Client: The target is an archaeal CBS domain-containing protein, with this sequence: MSDVMAVDVMIPCERVVRIGPEDHIAKARLVMSRNNVGGLPVTVGGRVIGFITLRDITLSPAPPGFKVREIMSREVICREKDTPVREIADLMVETGIQRIPIVDEGDLVGLVTQSSVIKAARDVL
The starting minibinder has this sequence: SSSSSLSSSSRAAALKELIEILIKLLRARRRGGGGSSSSFYEDDSDLYARLERLINLLESFDNY

Computed backbone of the complex, before any changes:
């Protein structure tokens, strides 16, 4: 209980920008631009079912009318709020993943990014 | 494209070191309850300086 965990460095759920699987790719691109984020968890009723990034959109020549579910990553590496932050760091390094949804039984509770870790570090200074 | 693989190794090392320092400092703020017995004293000034350098380094990589 005294270890440093994902919950200590994550963006809390209420501040995580997200998208639905039936939304169009054009909306996902606009949401990313407006919020200055490069990726969005894809959710249905608060449950994480996928992840879509600007890279996914760029690498797929999908028309703007394609749905998020047609190009999103479905194998999303997620962790729980009590995951030690050292494990999160190792995962980011080993996989190259920059954004890890934090879930509770599949429900989104937060998002850990390199930027959120850096912000947590700045808050200690 | 392939130039970012060298940056990824440097980013990986910096991120891991930043996380280790962050763990130490956050534990110290929690008063280290009930677990392993490390205490932080006046030596923390070196950790803060290293943390700041690591933050600056990581921000010099595109960490979008």
């Amino acid at each position: 209980m005294s270890d440093v965990m994902a919950v200590d460095v994550m963006i809390p759920c209420e501040r995580v920008v997200r998208i639905g699987p039936e939304d169009h790719i054009a909306k996902a691109r606009l949401v990313m631009s407006r919020n200055n984020v490069g990726g969005l968890p894809v959710t249905v009723g608060g449950r994480v079912i996928g992840f879509i990034t600007l890279r996914d959109i760029t690498l797929s020549p999908a028309p703007p009318g394609f749905k998020v579910r047609e190009i999103m990553s479905r194998e999303v590496i997620c962790r729980e709020k009590d995951t030690p932050v050292r494990e999160i760091a190792d995962l980011m390094v080993e996989t190259g993943i920059q954004r890890i949804p934090i879930v509770d039984e599949g429900d989104l509770v937060g998002l850990v990014t390199q930027s959120s870790v850096i912000k947590a570090a700045r808050d200690v200074l | 494209s392939s130039s970012s693989s060298l940056s990824s190794s440097s980013r990986a090392a910096a991120l891991k070191e930043l996380i280790e320092i962050l763990i130490k400092l956050l534990r110290a703020r929690r008063r280290g309850g009930g677990g392993s017995s490390s205490s932080f004293y006046e030596d923390d000034s070196d950790l803060y300086a290293r943390l700041e350098r690591l933050i600056n380094l990581l921000e010099s990589f595109d960490n979008y």
Where does it sit?

Consultant: Its two helices cover a largely hydrophobic surface formed by the target's helices around V85 to V93 and Q114 to V124, along with both ends of the target chain. Target D3, D8, R86, D90 and R122 offer charged partners. All structures and binding effects here come from prediction, with no laboratory measurement behind them. Each mutant is compared with the parent, the best design so far.

Client: What does Y to N at position 64 do?

Consultant: Predicted binding is about the same, so the parent stays. The binder's terminal Y64 has no lasting contact to lose, and the asparagine only grazes target G38 and S115.

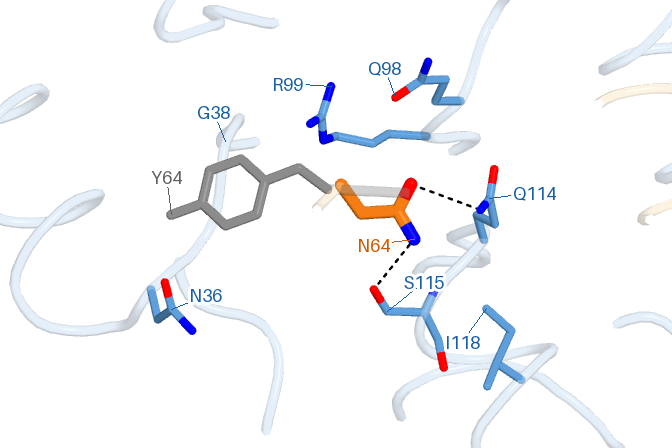
Y to N at position 64 near target G38 and S115, with the old side chain gray, the new one orange and target residues blue. Each close-up shows one of several predicted models, with close polar atoms joined by dashes; the text goes by what most predictions agree on, which may be fewer bonds.

Client: And I to L at position 23?

Consultant: That mutant is predicted to bind far more weakly. The binder's I23, on the first helix, rests against target V4, V85 and R86, while leucine leaves the model unsure where the binder sits. The two are equally large, so shape probably matters: isoleucine branches closer to the backbone.

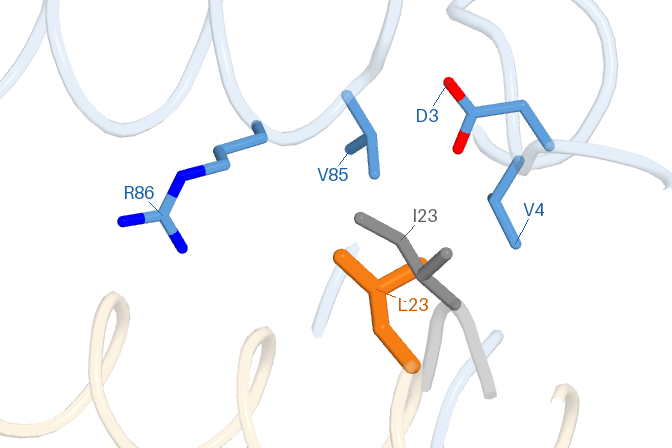
I to L at position 23, beside target V4, V85 and R86.

Client: What about A to F at position 12 with R to S at position 29?

Consultant: The pair comes out behind in the prediction. Phenylalanine reaches beyond target V93 to M92 and G96 through Q98, but serine gives up the arginine's packing and hydrogen bond to the backbone of target V124. Binder E20 also stops packing against target R86. These losses may outweigh the added surface.

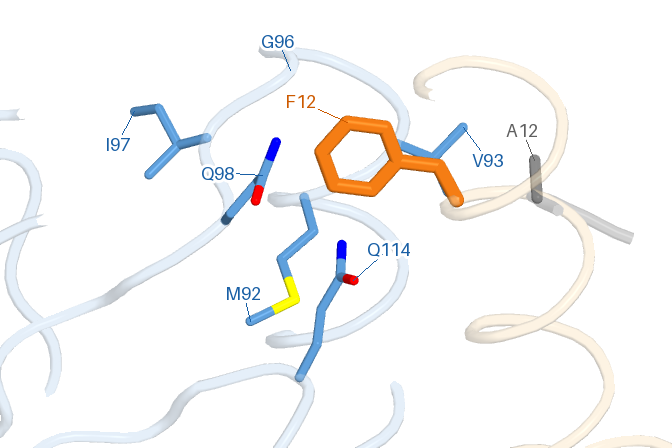
A to F at position 12, with target M92, V93 and G96 through Q98.

Client: Suppose we take L to F at position 18 and R to E at position 30.

Consultant: The modelled interaction gets much weaker, with no reliable placement. In the parent, L18 lies against target A121, while R30 bonds to the backbone of target D3 and pairs with target D8. Glutamate could repel those acids, or the ring could crowd the interface.

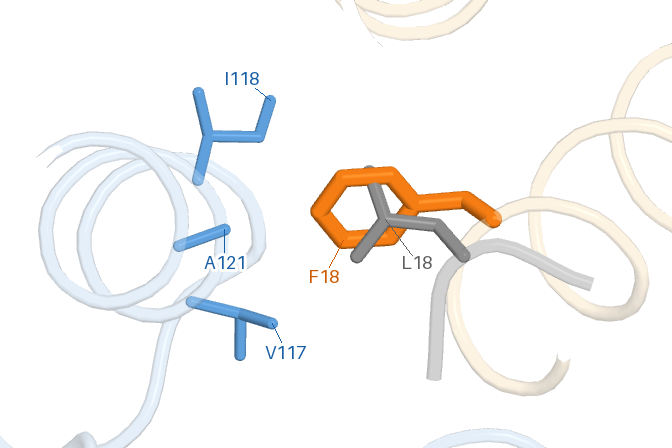
L to F at position 18, facing target V117, I118 and A121.

Client: How does A to D at position 12 fare?

Consultant: It is predicted to bind more tightly and becomes the parent. Aspartate touches target V93 just as alanine does, and binder E20 loses its packing on target R86, so the contacts don't explain the gain.

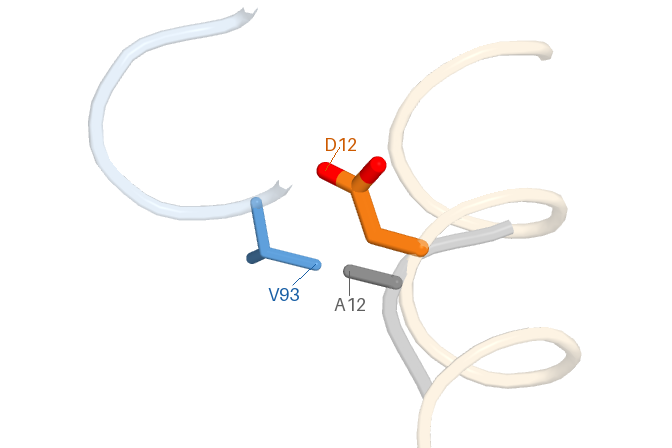
A to D at position 12, next to target V93.

Client: Then D to H at position 12 with L to V at position 22?

Consultant: Together they are computed to be strongly unfavorable, and the binder's position becomes uncertain. The parent's D12 meets target V93 and its L22 meets target A120. Valine may be too short to reach that small alanine, though the histidine could also be responsible.

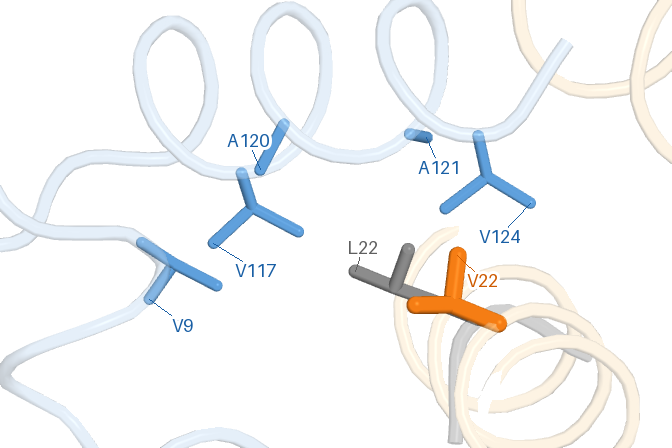
L to V at position 22, near target A120, A121 and V124.

Client: What happens with L to F at position 15, R to L at position 27, Y to K at position 41 and I to V at position 55?

Consultant: This mutant comes out ahead in the prediction, and all four changes carry forward. Binder F15 keeps leucine's contact with target M92 and also covers target A89, Q114 and V117, plausibly filling a hydrophobic patch. Binder L27 lies along target S2, D3 and V4, giving up arginine's salt bridge to D3 but removing a positive charge near target R86.

On the second helix, V55 adds target L125 to its contacts with A121 and R122, while position 41 stays clear of the interface. Binder N56 gains a hydrogen bond to target R122, and binder Y64 settles against target V37 and G38. No single change can be credited.

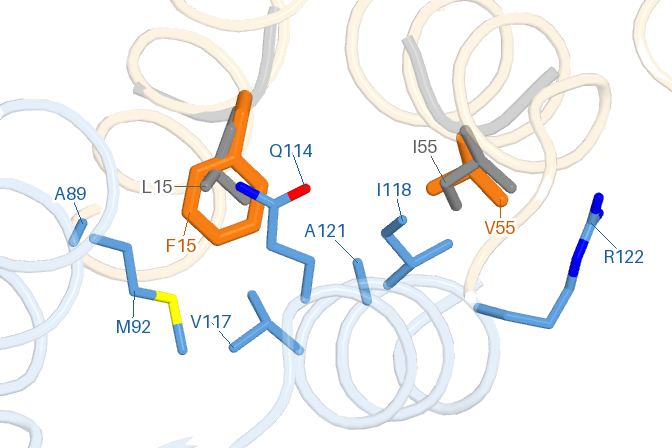
L to F at position 15 and I to V at position 55, with target A89, M92, V117, A121 and R122.

Client: What of R to T at position 30 plus L to V at position 51?

Consultant: They are predicted to destabilize the complex greatly. Threonine touches target M1 but loses arginine's bonds to target D3 and D8. Binder V51 still meets target A121 and L125, although binder V55 slips off L125. Despite some new contacts elsewhere, losing the arginine looks the likelier cause.

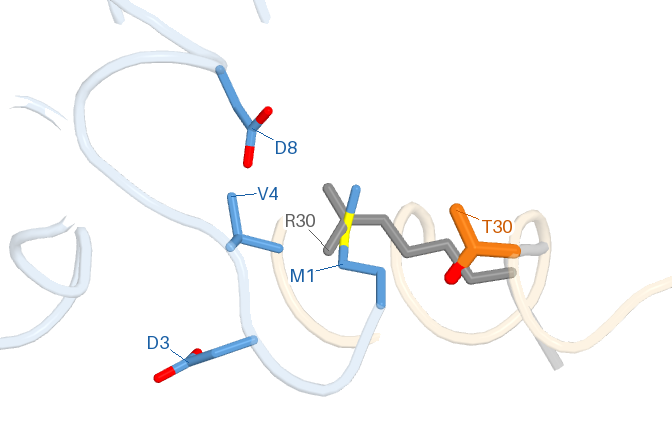
R to T at position 30, near target M1, D3 and D8.

Client: Consider L to R at position 26, R to K at position 29, L to E at position 51 and L to F at position 58.

Consultant: Predicted binding is far weaker, and the binder sits differently. Position 26 leaves target V4 and V124 for L125, and position 29 also moves from target V124 to L125. Position 51 trades hydrophobic packing for a salt bridge with target R122, while position 58 shifts from target I118 to Q114 and S115. Charging two interface leucines probably disfavors the original arrangement.

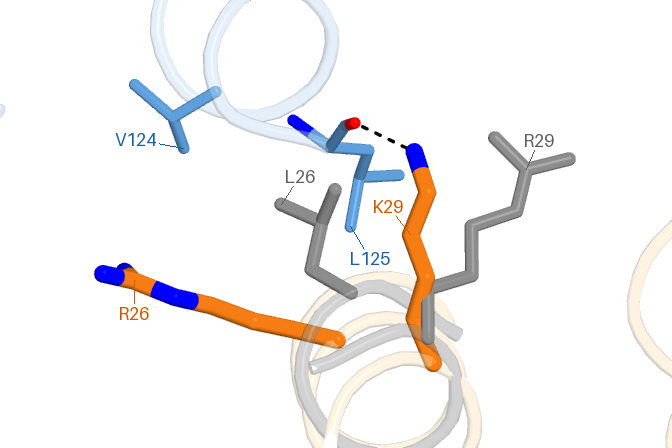
L to R at position 26 and R to K at position 29 near target V124 and L125, with the old binder laid onto the new pose.

Client: Does N to R at position 63 matter?

Consultant: The prediction hardly moves, and the parent stays. Neither side chain in this tail position holds on to the target. Binder Y64 lets go of target V37 and G38 at little apparent cost.

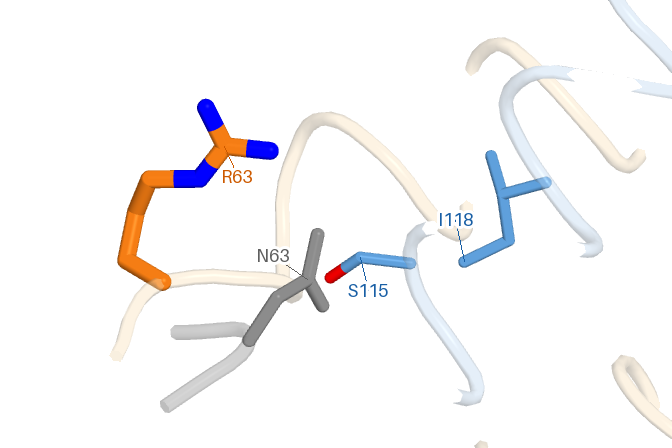
N to R at position 63, with target S115 and I118.

Client: And K to N at position 16 with E to R at position 20?

Consultant: That mutant falls far behind in the prediction. The parent's K16 pairs with target D90 and its E20 with target R86. Asparagine merely brushes target A89 and V93, and the new arginine finds no steady partner. Losing both salt bridges suggests that matching charges matters along this helix.

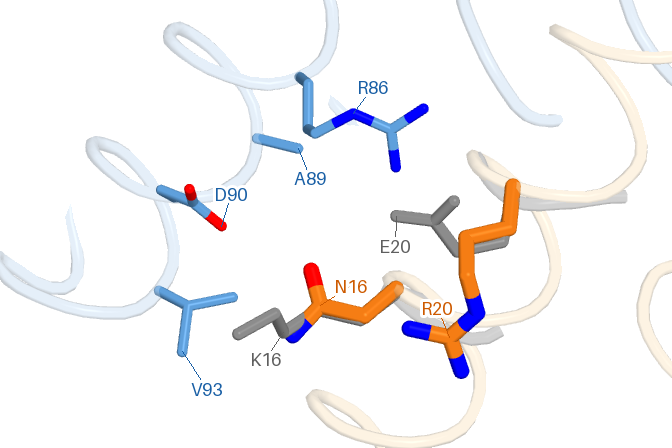
K to N at position 16 and E to R at position 20, opposite target R86, A89, D90 and V93.

Client: How about F to T at position 15 and L to I at position 22?

Consultant: The modelled interaction weakens sharply, leaving no dependable pose. Threonine is probably too small to replace the ring across target A89, M92, Q114 and V117. Isoleucine may also fit poorly where leucine meets target A120 and A121.

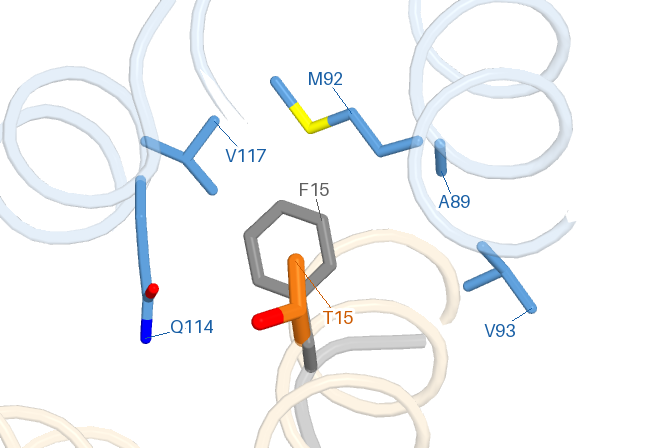
F to T at position 15, with target A89, M92, Q114 and V117.

Client: What follows from I to V at position 23 with N to P at position 63?

Consultant: Computed binding is essentially unchanged, so neither is kept. Valine preserves isoleucine's contacts with target V4 and R86, and position 63 remains off the target. Unlike leucine, valine shares isoleucine's branching at the beta carbon, which may be why it fits.

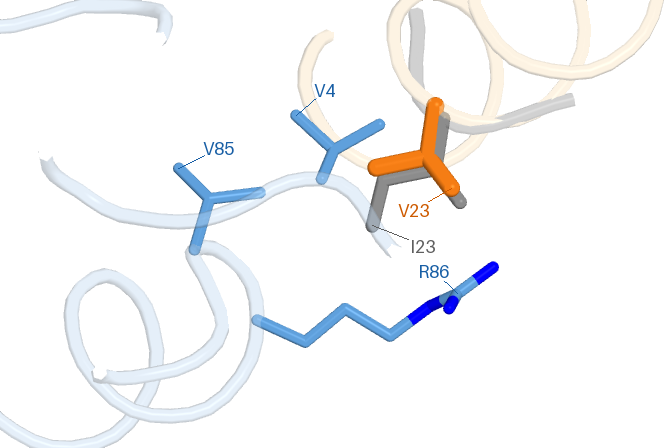
I to V at position 23, against target V4, V85 and R86.

Client: And V to L at position 55?

Consultant: It is predicted to bind more weakly. Leucine adds target I118 to valine's contacts with A121, R122 and L125, while binder Y64 loses target V37 and G38. A longer side chain may shift the helix, but the contacts give no clear cause.

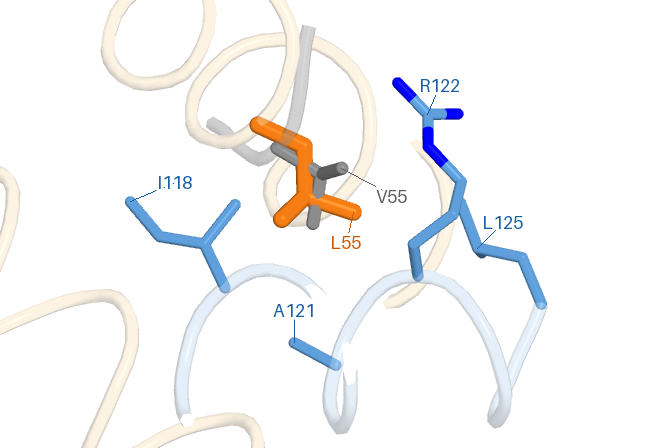
V to L at position 55, among target I118, A121, R122 and L125.

Client: Take F to D at position 15, K to L at position 16, R to A at position 30 and L to K at position 51.

Consultant: The set is computed to be very unfavorable, and the binder has no trustworthy position. It puts charges where the parent covers target M92, V117, A121 and L125, and removes the partners of target D90 and D8. Any of these could contribute.

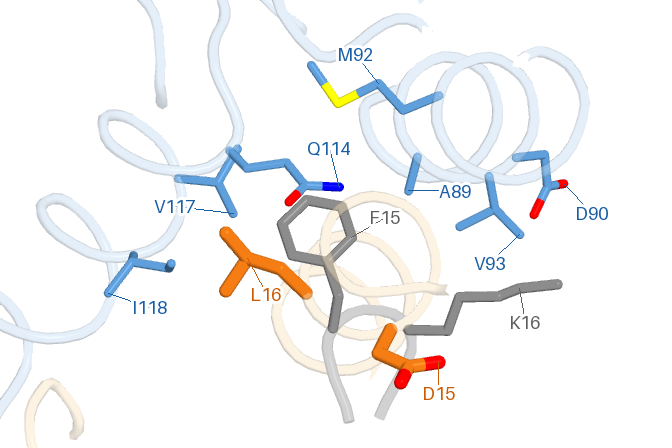
F to D at position 15 and K to L at position 16 near target D90, M92 and V117, with the mutant laid onto the parent's pose.

Client: What about I to A at position 19 with Y to N at position 64?

Consultant: The modelled interaction gets stronger, making this the parent. Isoleucine packs against target V85, A89 and V117, whereas alanine scarcely reaches A89. Yet binder F15 gains target I118, and binder L18 gains target V117 and I118, so a smaller residue may let the helix seat better. Asparagine swaps tyrosine's packing on target V37 and G38 for glancing contacts. Its earlier neutral result comes from a different parent, so the credit remains shared.

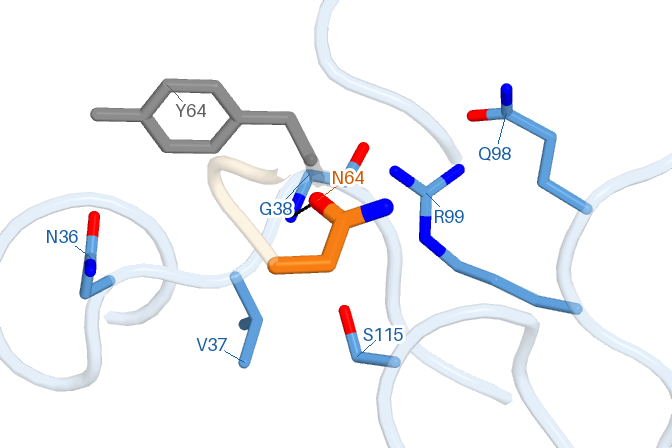
Y to N at position 64, near target N36, V37, G38, R99 and S115.

Client: On this parent, what does I to V at position 23 do alone?

Consultant: The two come out about level in the prediction, and isoleucine stays. Valine keeps the contacts with target V4, V85 and R86, again suggesting that branching matters more than length.

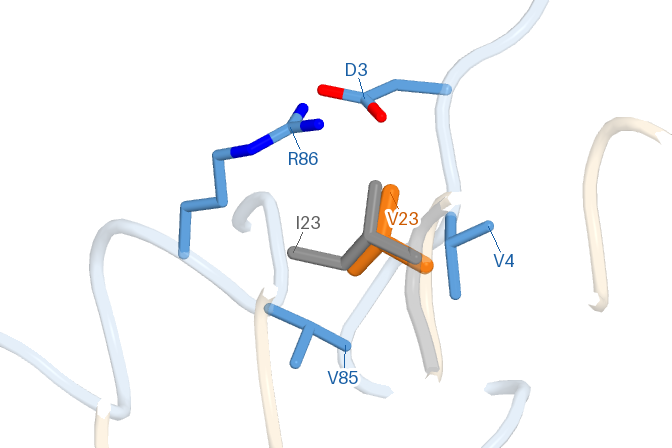
I to V at position 23, with target D3, V4, V85 and R86.

Client: And R to I at position 29, D to F at position 62, N to R at position 63 and N to Q at position 64?

Consultant: These are predicted to destabilize the complex. The binder's tail engages more: F62 covers target Q114 and I118 and bonds to S115 through backbone, R63 bonds to target N36, and Q64 meets target I11, V37 and G38. However, position 29 loses its hold on target V124, binder D12 and F15 leave target V93 and A89 respectively, and binder K16 loses its salt bridge to target D90. The tail's gains apparently don't compensate.

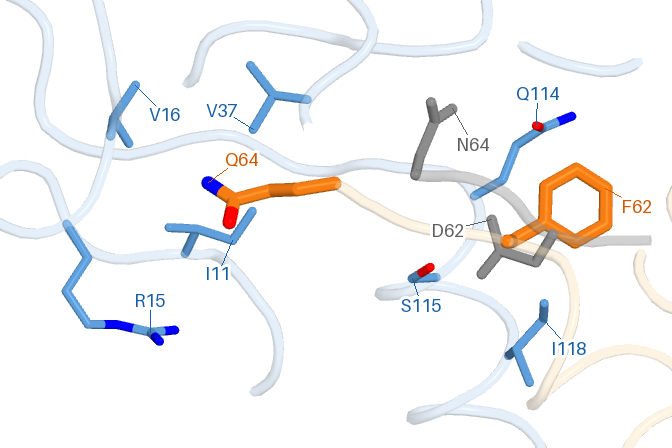
D to F at position 62 and N to Q at position 64, with target I11, V37, Q114, S115 and I118.

Client: What about D to M at position 12, F to L at position 15, L to M at position 25 and N to S at position 63?

Consultant: The mutant is predicted to bind much more weakly. Positions 12, 25 and 63 keep their limited or absent contacts, but leucine at 15 retains only target Q114, uncovering A89, M92, V117 and I118. Binder E20, R29 and D62 also lose contacts. Removing the ring is the likeliest cause, though it isn't isolated.

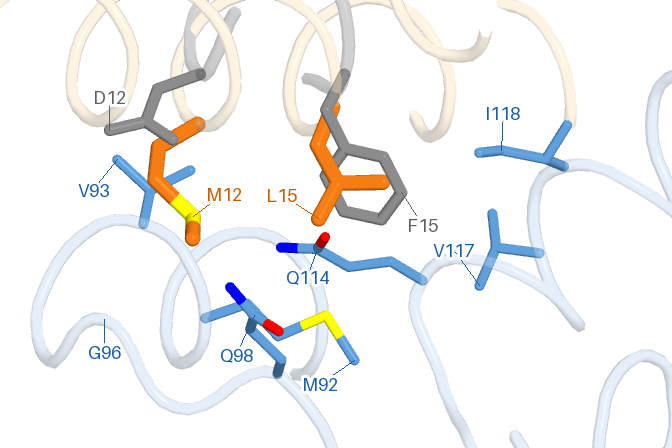
D to M at position 12 and F to L at position 15, near target M92, V93, Q114, V117 and I118.

Client: Which design is best overall?

Consultant: The mutant that introduces A19 and N64, while inheriting D12, F15, L27, K41 and V55. It is predicted to bind far more tightly than the start, with a confidently modelled interface. Its sequence is: SSSSSLSSSSRDAAFKELAEILIKLLLARRRGGGGSSSSFKEDDSDLYARLERLVNLLESFDNN

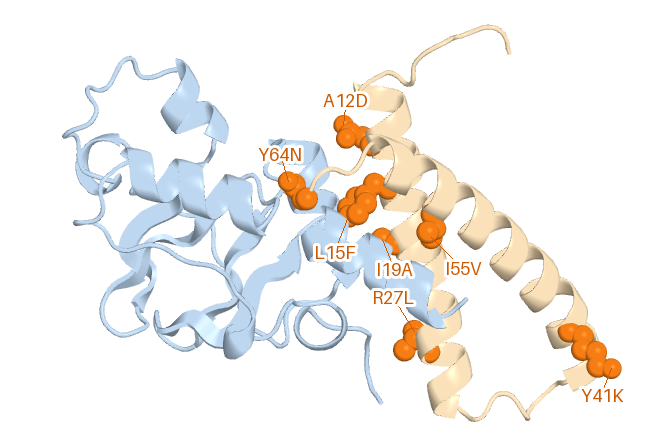
The final complex, with the target pale blue, the binder pale orange and side chains that differ from the start as orange spheres.

Client: What does this target want from a binder?

Consultant: The predictions favor a closely fitted hydrophobic face. On the binder, that means an aromatic ring at 15 over target M92 and V117, beta-branched isoleucine or valine at 23, and valine over leucine at 55. The best design also has a small residue at 19 and leucines at 18, 22, 26, 27, 51 and 58.

Around that face, they favor binder K16 opposite target D90, E20 opposite target R86, R30 opposite target D8 and R29 at the backbone of target V124. Binder N56 and E59 partner target R122, and aspartate beats alanine at 12 for unclear reasons. Much of this evidence comes from combined changes, but the predictions argue against charging the hydrophobic face, shrinking position 15, placing leucine at 23, or trading the salt bridges at 16, 20 and 30 for contacts elsewhere.